The target is a GNAT family protein from Paenibacillus: MIQAKGRGYGTTTLKLLVHWAFNHKDTHRLWLDVKDYNVRAQHIYEAPGFKLEGTLRDCIRTEGGFESMTIMSMLREEYKGNDSM

The starting antibody Fv, numbered sequentially along each chain: VH: EVQLQESGPSLVKPSQTLSLTCSVTGDGNKGRSWSWIRKFPGNKLEYMGYIDGGGGTEYHPSLKSRISITRDTSKNQYYLQLNSVTTEDTATYYCASRFVPVWGAGTTVTVSS VL: DIVLTQSPATLSVTPGDSVSLSCRASQSVEDNLHWYQQKSHESPRLLIKYNTERVSGIPSRFSGSGSGTDFTLSINSVETEDFGMYFCQQLGTPPSTFGGGTKLEIK

A model of the two together, with the target as the first chain:
Amino acid sequence: MIQAKGRGYGTTTLKLLVHWAFNHKDTHRLWLDVKDYNVRAQHIYEAPGFKLEGTLRDCIRTEGGFESMTIMSMLREEYKGNDSM
Amino acid sequence: EVQLQESGPSLVKPSQTLSLTCSVTGDGNKGRSWSWIRKFPGNKLEYMGYIDGGGGTEYHPSLKSRISITRDTSKNQYYLQLNSVTTEDTATYYCASRFVPVWGAGTTVTVSS
Amino acid sequence: DIVLTQSPATLSVTPGDSVSLSCRASQSVEDNLHWYQQKSHESPRLLIKYNTERVSGIPSRFSGSGSGTDFTLSINSVETEDFGMYFCQQLGTPPSTFGGGTKLEIK
Repeated sequence: MIQAKGRGYGTTTLKLLVHWAFNHKDTHRLWLDVKDYNVRAQHIYEAPGFKLEGTLRDCIRTEGGFESMTIMSMLREEYKGNDSM
Repeated sequence: EVQLQESGPSLVKPSQTLSLTCSVTGDGNKGRSWSWIRKFPGNKLEYMGYIDGGGGTEYHPSLKSRISITRDTSKNQYYLQLNSVTTEDTATYYCASRFVPVWGAGTTVTVSS
Repeated sequence: DIVLTQSPATLSVTPGDSVSLSCRASQSVEDNLHWYQQKSHESPRLLIKYNTERVSGIPSRFSGSGSGTDFTLSINSVETEDFGMYFCQQLGTPPSTFGGGTKLEIK
């Protein structure tokens, strides 16, 4: 299991990470977290095949309250190899 | 790109359950989130809810007690059920992808006795 | 729920005019705002995604600007095919909501 921590991955960088994880490692599950309000990033992550799995409610304390994180993941059997085909 | 097509009855009686199907075709992403949206007479749009790639749902609070969104991923079909309808549920119903919407053609449902 | 207030409700113009349509959110939605055009008997057509990103195939006379709570759709040199309804949608805070629309009509 590999976690792709952080946010702000571009489409190209994310494609390379997915390719590396499933073709050069014995990886079954690749996952990442993203702020639940960051819908732009969630959409970018849907493109290579990440699925939304759930939300970690109020997991981050902020100045004015709390924020939640959405978990997205991909399993090896869901990976289609080169997504340019 | 995906194509979406809504299907179901065009007339439903009050107190019945409205059931609609969204059929998704084309080269679409598995694991995507899909929405139901309706447009009332008078051009008001209401986001009804969505189902995500993991099967989780989010519903508009005003509909939560009577809405259900489900799926059959083997058929690429997504379903809307709306229980206990009234004439106020008369609208054009659309399915769409969630984040950057591609919309279906819409299906007009009239709730009338 | 985040309320989106679109103004004006109706905008009457002559082809060739340039116009701006307003969408104001009751709280910040960052850039999680879409603009749509809907003509009679058609599905909504996405024009601008994420505040400023024109969708492929949409003419360059359409542009989005603003941020946070104040958003503007601009149409430079309105063409006859541009008349119809325009809606904004926020998707950053559940439930996603739509504005009440602006009708763009011929003067």

Every structure and binding outcome here is a computed prediction, not a measurement.

## Candidate 1

We begin by mutating light-chain Asn32 to Met. The asparagine, in CDR-L1, hydrogen-bonds to the backbone of target Tyr37 and rests against Val39. Predicted affinity goes down. No reliable pose emerges, perhaps because methionine is too long for this spot.

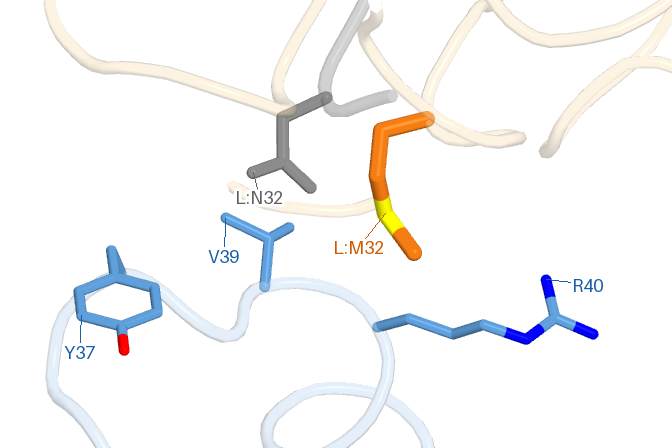
Light-chain Asn32 to Met near Tyr37, Val39 and Arg40, with the old side chain gray, the new one orange and the target blue. In every panel, a dashed line is a polar contact in that particular model; some don't hold up in repeat predictions, and the text doesn't count them.

## Candidate 2

Next is light-chain Glu53 to Asp, in CDR-L2, where the glutamate forms a salt bridge with target Arg40. For predicted binding, this is inconsequential, so we keep glutamate. Aspartate preserves the bridge, suggesting that either acid will do, although heavy-chain Gly54 loses its backbone hydrogen bond to target Leu52.

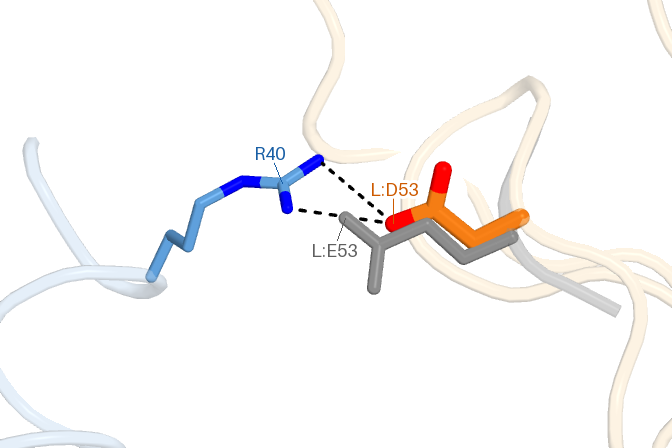
Light-chain Glu53 to Asp beside target Arg40.

## Candidate 3

Now we combine heavy-chain Gly54 to Arg with light-chain Asn32 to Asp and Leu91 to Tyr. The glycine bonds to target Leu52, while the other two touch target Val39. We would expect weaker binding than with the starting design. The model finds no convincing pose. Crowding is plausible, but we cannot single out a mutation.

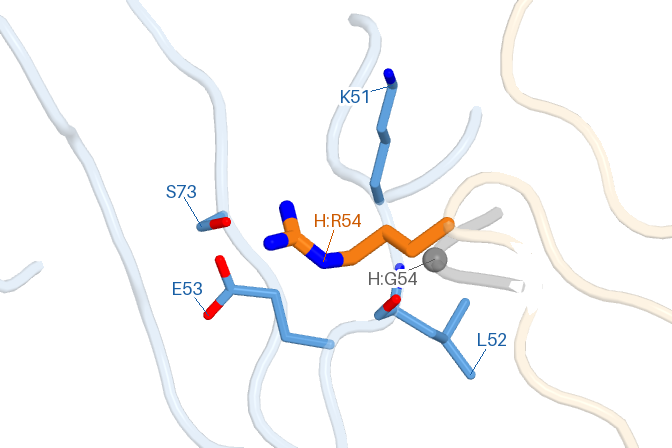
Heavy-chain Gly54 to Arg, overlaid on the earlier pose near target Lys51, Leu52 and Glu53.

## Candidate 4

Here we mutate heavy-chain Gly56 to Pro and Phe99 to Tyr. The glycine has no stable contact; the phenylalanine, in CDR-H3, lies against target helix residues Val39, Gln42, His43 and Glu46. Predicted affinity rises sharply, making this the best design so far.

Tyrosine keeps those contacts, and proline meets target Leu52. Heavy-chain Asp52 replaces Gly54 in bonding to that leucine's backbone, but sits near the like-charged target Glu46. Proline may add hydrophobic contact and stiffen CDR-H2, though the two mutations' effects cannot be separated.

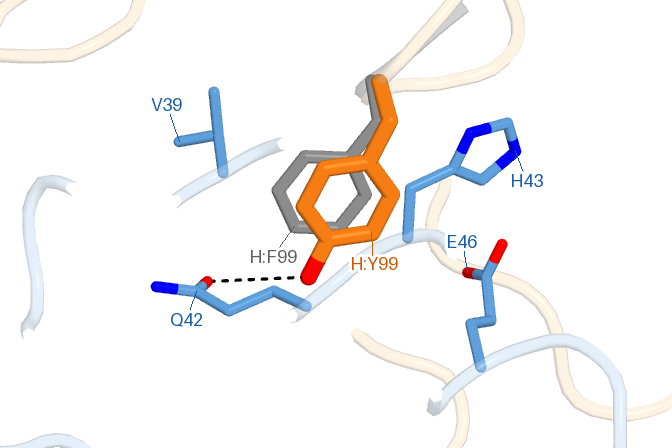
Heavy-chain Phe99 to Tyr with target Val39, Gln42, His43 and Glu46.

## Candidate 5

We try heavy-chain Lys30 to Ser, at a CDR-H1 position currently without a lasting contact. The mutation benefits predicted binding, and we carry it forward. Serine only grazes target Lys51, but neighbouring heavy-chain Asn29 gains hydrogen bonds to the backbone of target Glu46 and Ala47. Removing a long, charged side chain may let the loop settle.

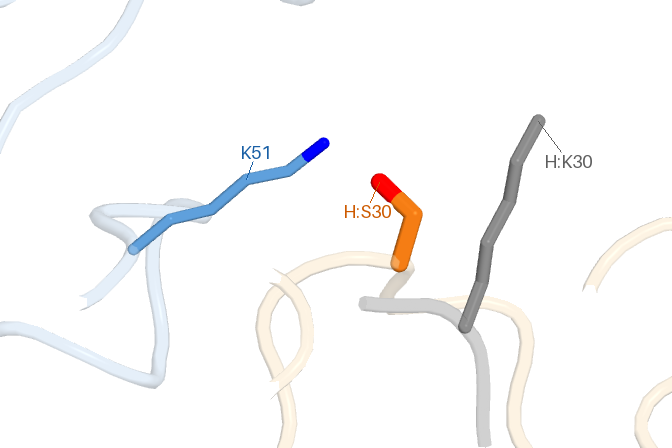
Heavy-chain Lys30 to Ser near target Lys51.

## Candidate 6

We pair heavy-chain Arg32 to Lys with light-chain Leu91 to Asp. The arginine forms a salt bridge with target Glu46, and the leucine contacts target Val39. Expected binding is much weaker than for the best design so far, and no dependable pose appears. Placing a charge against valine is probably costly, though the lysine may contribute.

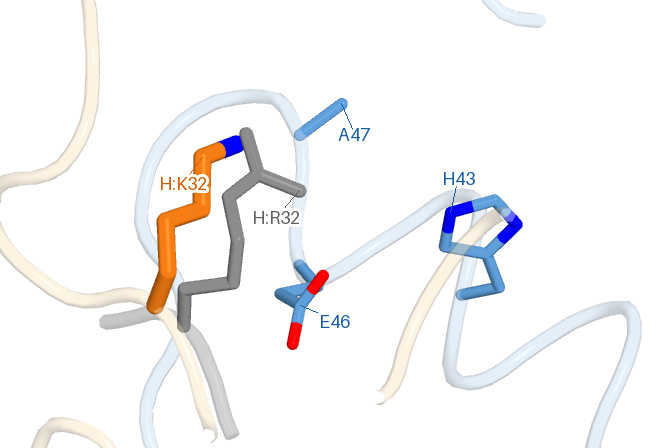
Heavy-chain Arg32 to Lys, overlaid on the earlier pose near target His43, Glu46 and Ala47.

## Candidate 7

Next come heavy-chain Asp52 to Ala and Gly53 to Asn, with light-chain Gly92 to Arg. The aspartate contacts target Leu52, close to Glu46. Gly53 brushes target Lys51, and Gly92 skims target Asp36, Tyr37 and Val39. Predicted affinity goes up, and we keep all three.

Alanine still touches Leu52, presumably without the repulsion from Glu46. Asparagine lies against Lys51 and hydrogen-bonds to the backbone of target Phe50 and Leu52, while arginine leans on Tyr37. On the heavy chain, Ser33 gains a bond to Glu46 and Gly54 regains its backbone bond, while Asn29 loses its bonds and Arg32 its packing. The credit belongs to the set.

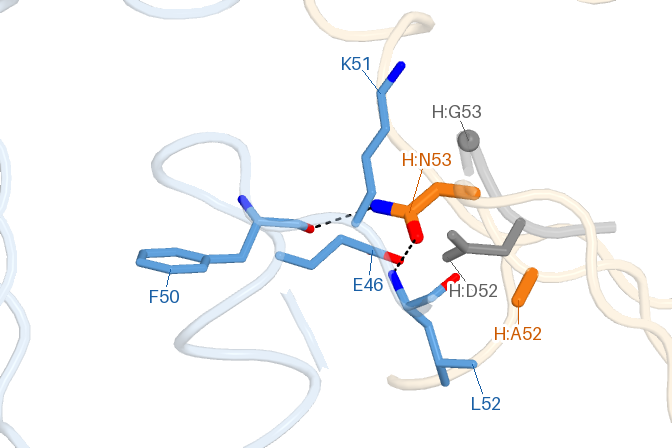
Heavy-chain Gly53 to Asn and Asp52 to Ala with target Glu46, Phe50, Lys51 and Leu52.

## Candidate 8

We combine heavy-chain Gly28 to Ser and Gly31 to Asn with light-chain Leu91 to Ala. Gly28 has no stable contact, Gly31 grazes target Glu46, and Leu91 sits against target Val39. Together they harm predicted binding. The heavy-chain replacements add little contact, alanine hardly reaches Val39, and light-chain Asn32 loses it too, which may explain the decline.

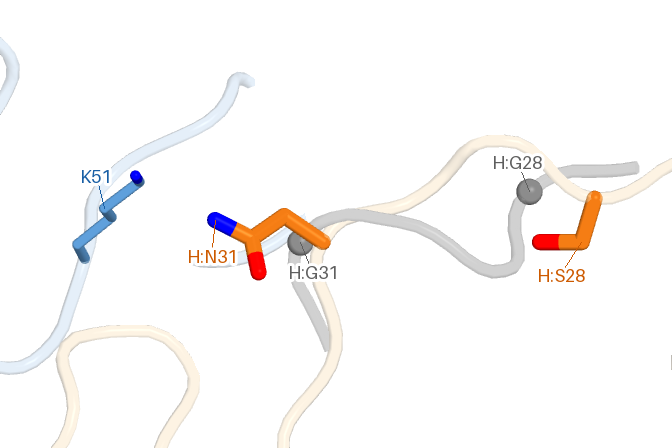
Heavy-chain Gly31 to Asn and Gly28 to Ser near target Lys51.

## Candidate 9

Now consider light-chain Ser96 to Phe, at a CDR-L3 position with no consistent contact. We would expect this variant to bind far more weakly. The ring reaches target Val39, but light-chain Asn32 and Leu91 both lose it. The newcomer seems to displace better-fitting partners.

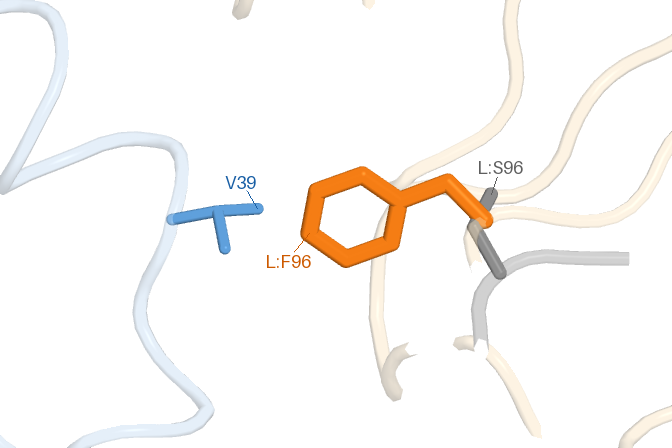
Light-chain Ser96 to Phe beside target Val39.

## Candidate 10

We take heavy-chain Asn53 to Thr and Tyr99 to Phe, plus light-chain Val29 to Ile. Asn53 bonds to the backbone of target Phe50 and Leu52, Tyr99 by now hydrogen-bonds to target Gln42, and Val29 makes no regular contact. Predicted affinity falls.

Threonine touches target Glu46 and Lys51 and keeps the Leu52 bond, but drops the one to Phe50. Phenylalanine lacks the hydroxyl for Gln42, isoleucine adds no contact, and light-chain Asn32 leaves target Val39. Any of these losses could matter.

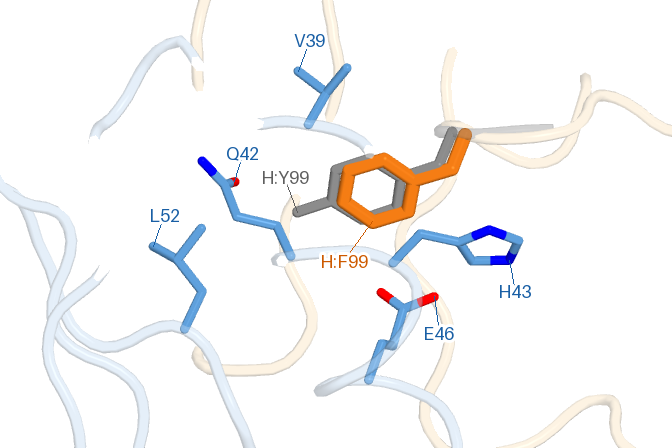
Heavy-chain Tyr99 to Phe with target Val39, Gln42, His43 and Glu46.

## Candidate 11

Next is heavy-chain Ser33 to Lys. The serine hydrogen-bonds to target Glu46 through both backbone and side chain. The mutation is very harmful to predicted binding, and no credible pose remains. Lysine complements the glutamate's charge, but probably cannot fit where serine does.

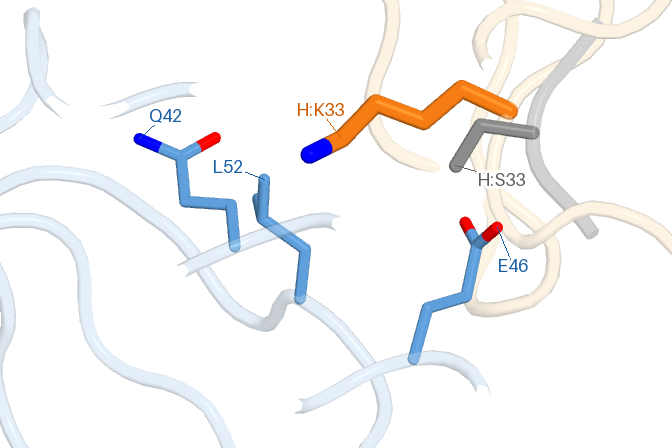
Heavy-chain Ser33 to Lys, overlaid on the earlier pose near target Gln42, Glu46 and Leu52.

## Candidate 12

We return to light-chain Leu91 to Ala, alone this time, shortening a partner of target Val39. Expected binding is much weaker than for the best design so far. Again alanine scarcely reaches the valine, and light-chain Asn32 loses it, so leucine's hydrophobic fit appears important. The contacts do not explain why candidate 8 suffers less.

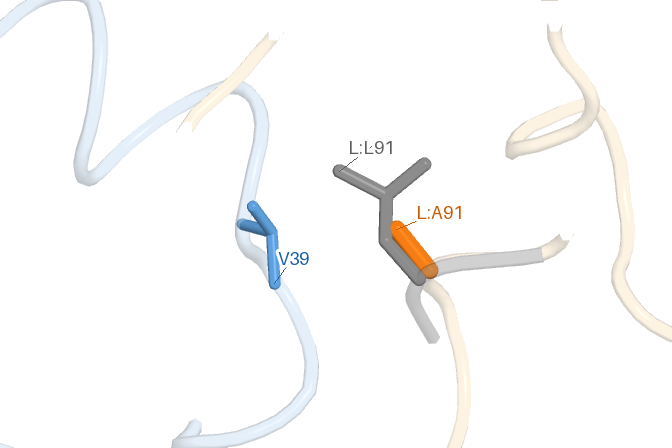
Light-chain Leu91 to Ala beside target Val39.

## Candidate 13

We mutate light-chain Pro95 to Glu, where the proline has no lasting target contact. Predicted affinity stays about the same, so proline remains. Glutamate also makes no contact, the likely reason, although light-chain Asn32 recovers its hydrogen bond to the backbone of target Tyr37.

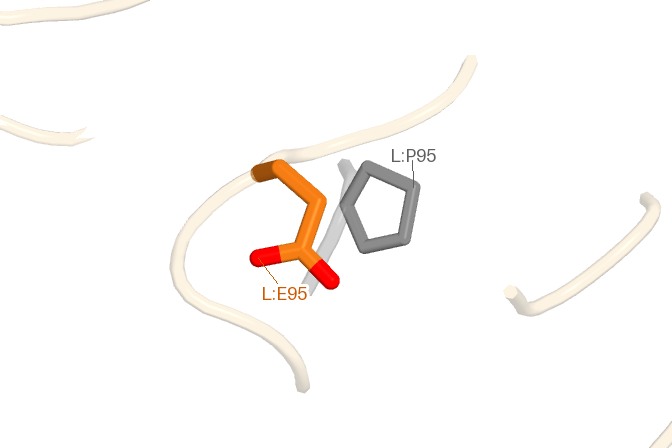
Light-chain Pro95 to Glu, with no target residue close enough to draw.

## Candidate 14

Next door, we try light-chain Pro94 to His, another position without stable contact. This makes little difference to predicted binding, and we leave it behind. Histidine does not engage the target either, which probably explains the tolerance.

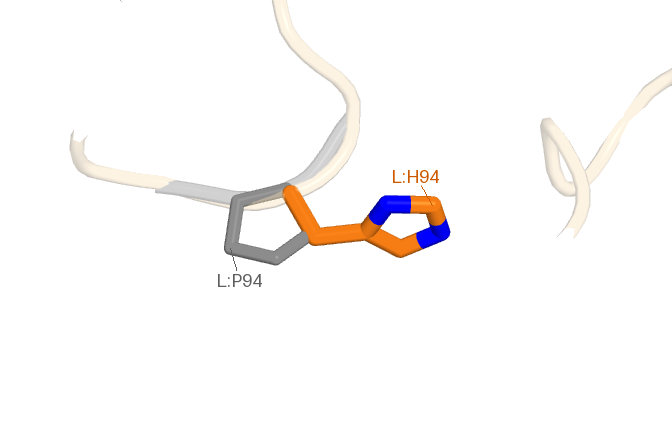
Light-chain Pro94 to His, with no target residue within drawing range.

## Candidate 15

Now we reverse a charge with heavy-chain Glu58 to Arg, at a CDR-H2 position lacking steady contact. We would expect about equally tight binding, so glutamate stays. Arginine does form a salt bridge with target Asp36, but such pairs may gain little when water competes for them.

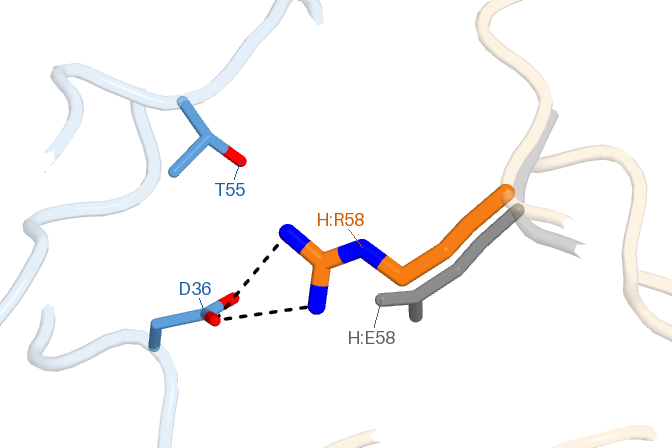
Heavy-chain Glu58 to Arg near target Asp36 and Thr55.

## Candidate 16

We pair heavy-chain Gly55 to Leu with light-chain Tyr50 to Arg. The glycine brushes target Leu52, and the tyrosine lies against target Arg40. Predicted affinity drops steeply, with no trustworthy pose. Arginine may repel Arg40, or leucine may distort the glycine-rich loop.

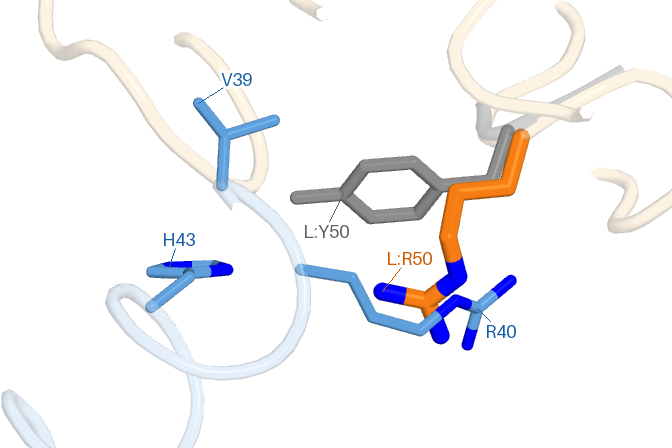
Light-chain Tyr50 to Arg, overlaid on the earlier pose near target Val39, Arg40 and His43.

## Candidate 17

We combine light-chain Asn32 to Glu and Pro94 to His. The asparagine touches target Val39; the proline has no stable partner. The pair harms predicted binding. Histidine makes no contact and is neutral alone, so suspicion falls on glutamate, even though it touches Val39 and hydrogen-bonds to its backbone. Like methionine, it may be too long here.

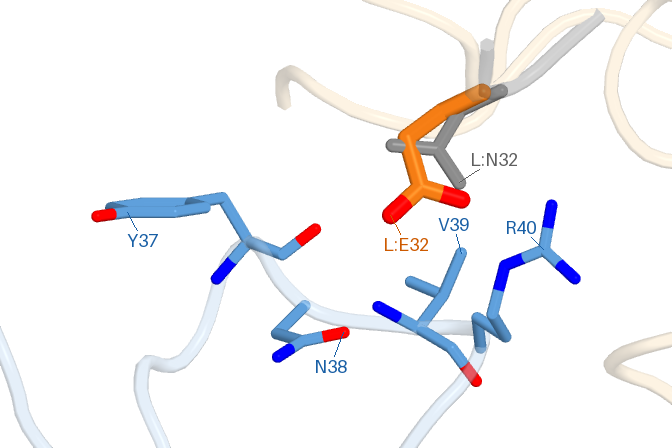
Light-chain Asn32 to Glu with target Tyr37, Asn38, Val39 and Arg40.

## What the target asks for

The overall best is candidate 7, predicted to bind far better than the start, with moderate confidence in its interface. It carries heavy-chain Lys30 to Ser, Asp52 to Ala, Gly53 to Asn, Gly56 to Pro and Phe99 to Tyr, plus light-chain Gly92 to Arg.

Its sequence is: VH: EVQLQESGPSLVKPSQTLSLTCSVTGDGNSGRSWSWIRKFPGNKLEYMGYIANGGPTEYHPSLKSRISITRDTSKNQYYLQLNSVTTEDTATYYCASRYVPVWGAGTTVTVSS VL: DIVLTQSPATLSVTPGDSVSLSCRASQSVEDNLHWYQQKSHESPRLLIKYNTERVSGIPSRFSGSGSGTDFTLSINSVETEDFGMYFCQQLRTPPSTFGGGTKLEIK

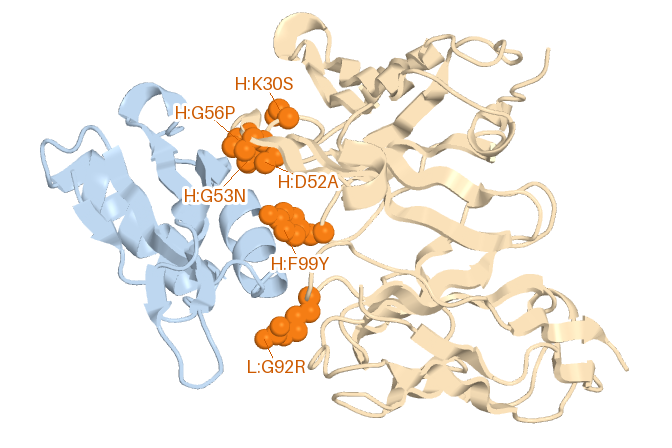
The final complex, with the target pale blue, the binder pale orange and the mutated side chains as orange spheres.

Along the target's helix, the predictions favor hydrophobic light-chain Leu91 and compact, neutral Asn32 against Val39. They retain light-chain Tyr50 and the acids Asp31 and Glu53 around Arg40, with Arg92 on nearby target Tyr37. From the heavy chain, they favor aromatic Tyr99 across the helix, Val100 against His43, and small, polar Ser33 at Glu46.

Around the target's Lys51–Leu52 strand, they favor heavy-chain Asn53 and Gly54 for backbone hydrogen bonds, flanked by nonpolar Ala52 and Pro56, with serine rather than lysine at position 30.

They argue against shrinking light-chain Leu91, lengthening light-chain Asn32, or adding bulk at light-chain Ser96 or heavy-chain Ser33. More tentatively, avoid like charges beside target Arg40 and Glu46, and expect little from a new contact unless the existing fit survives.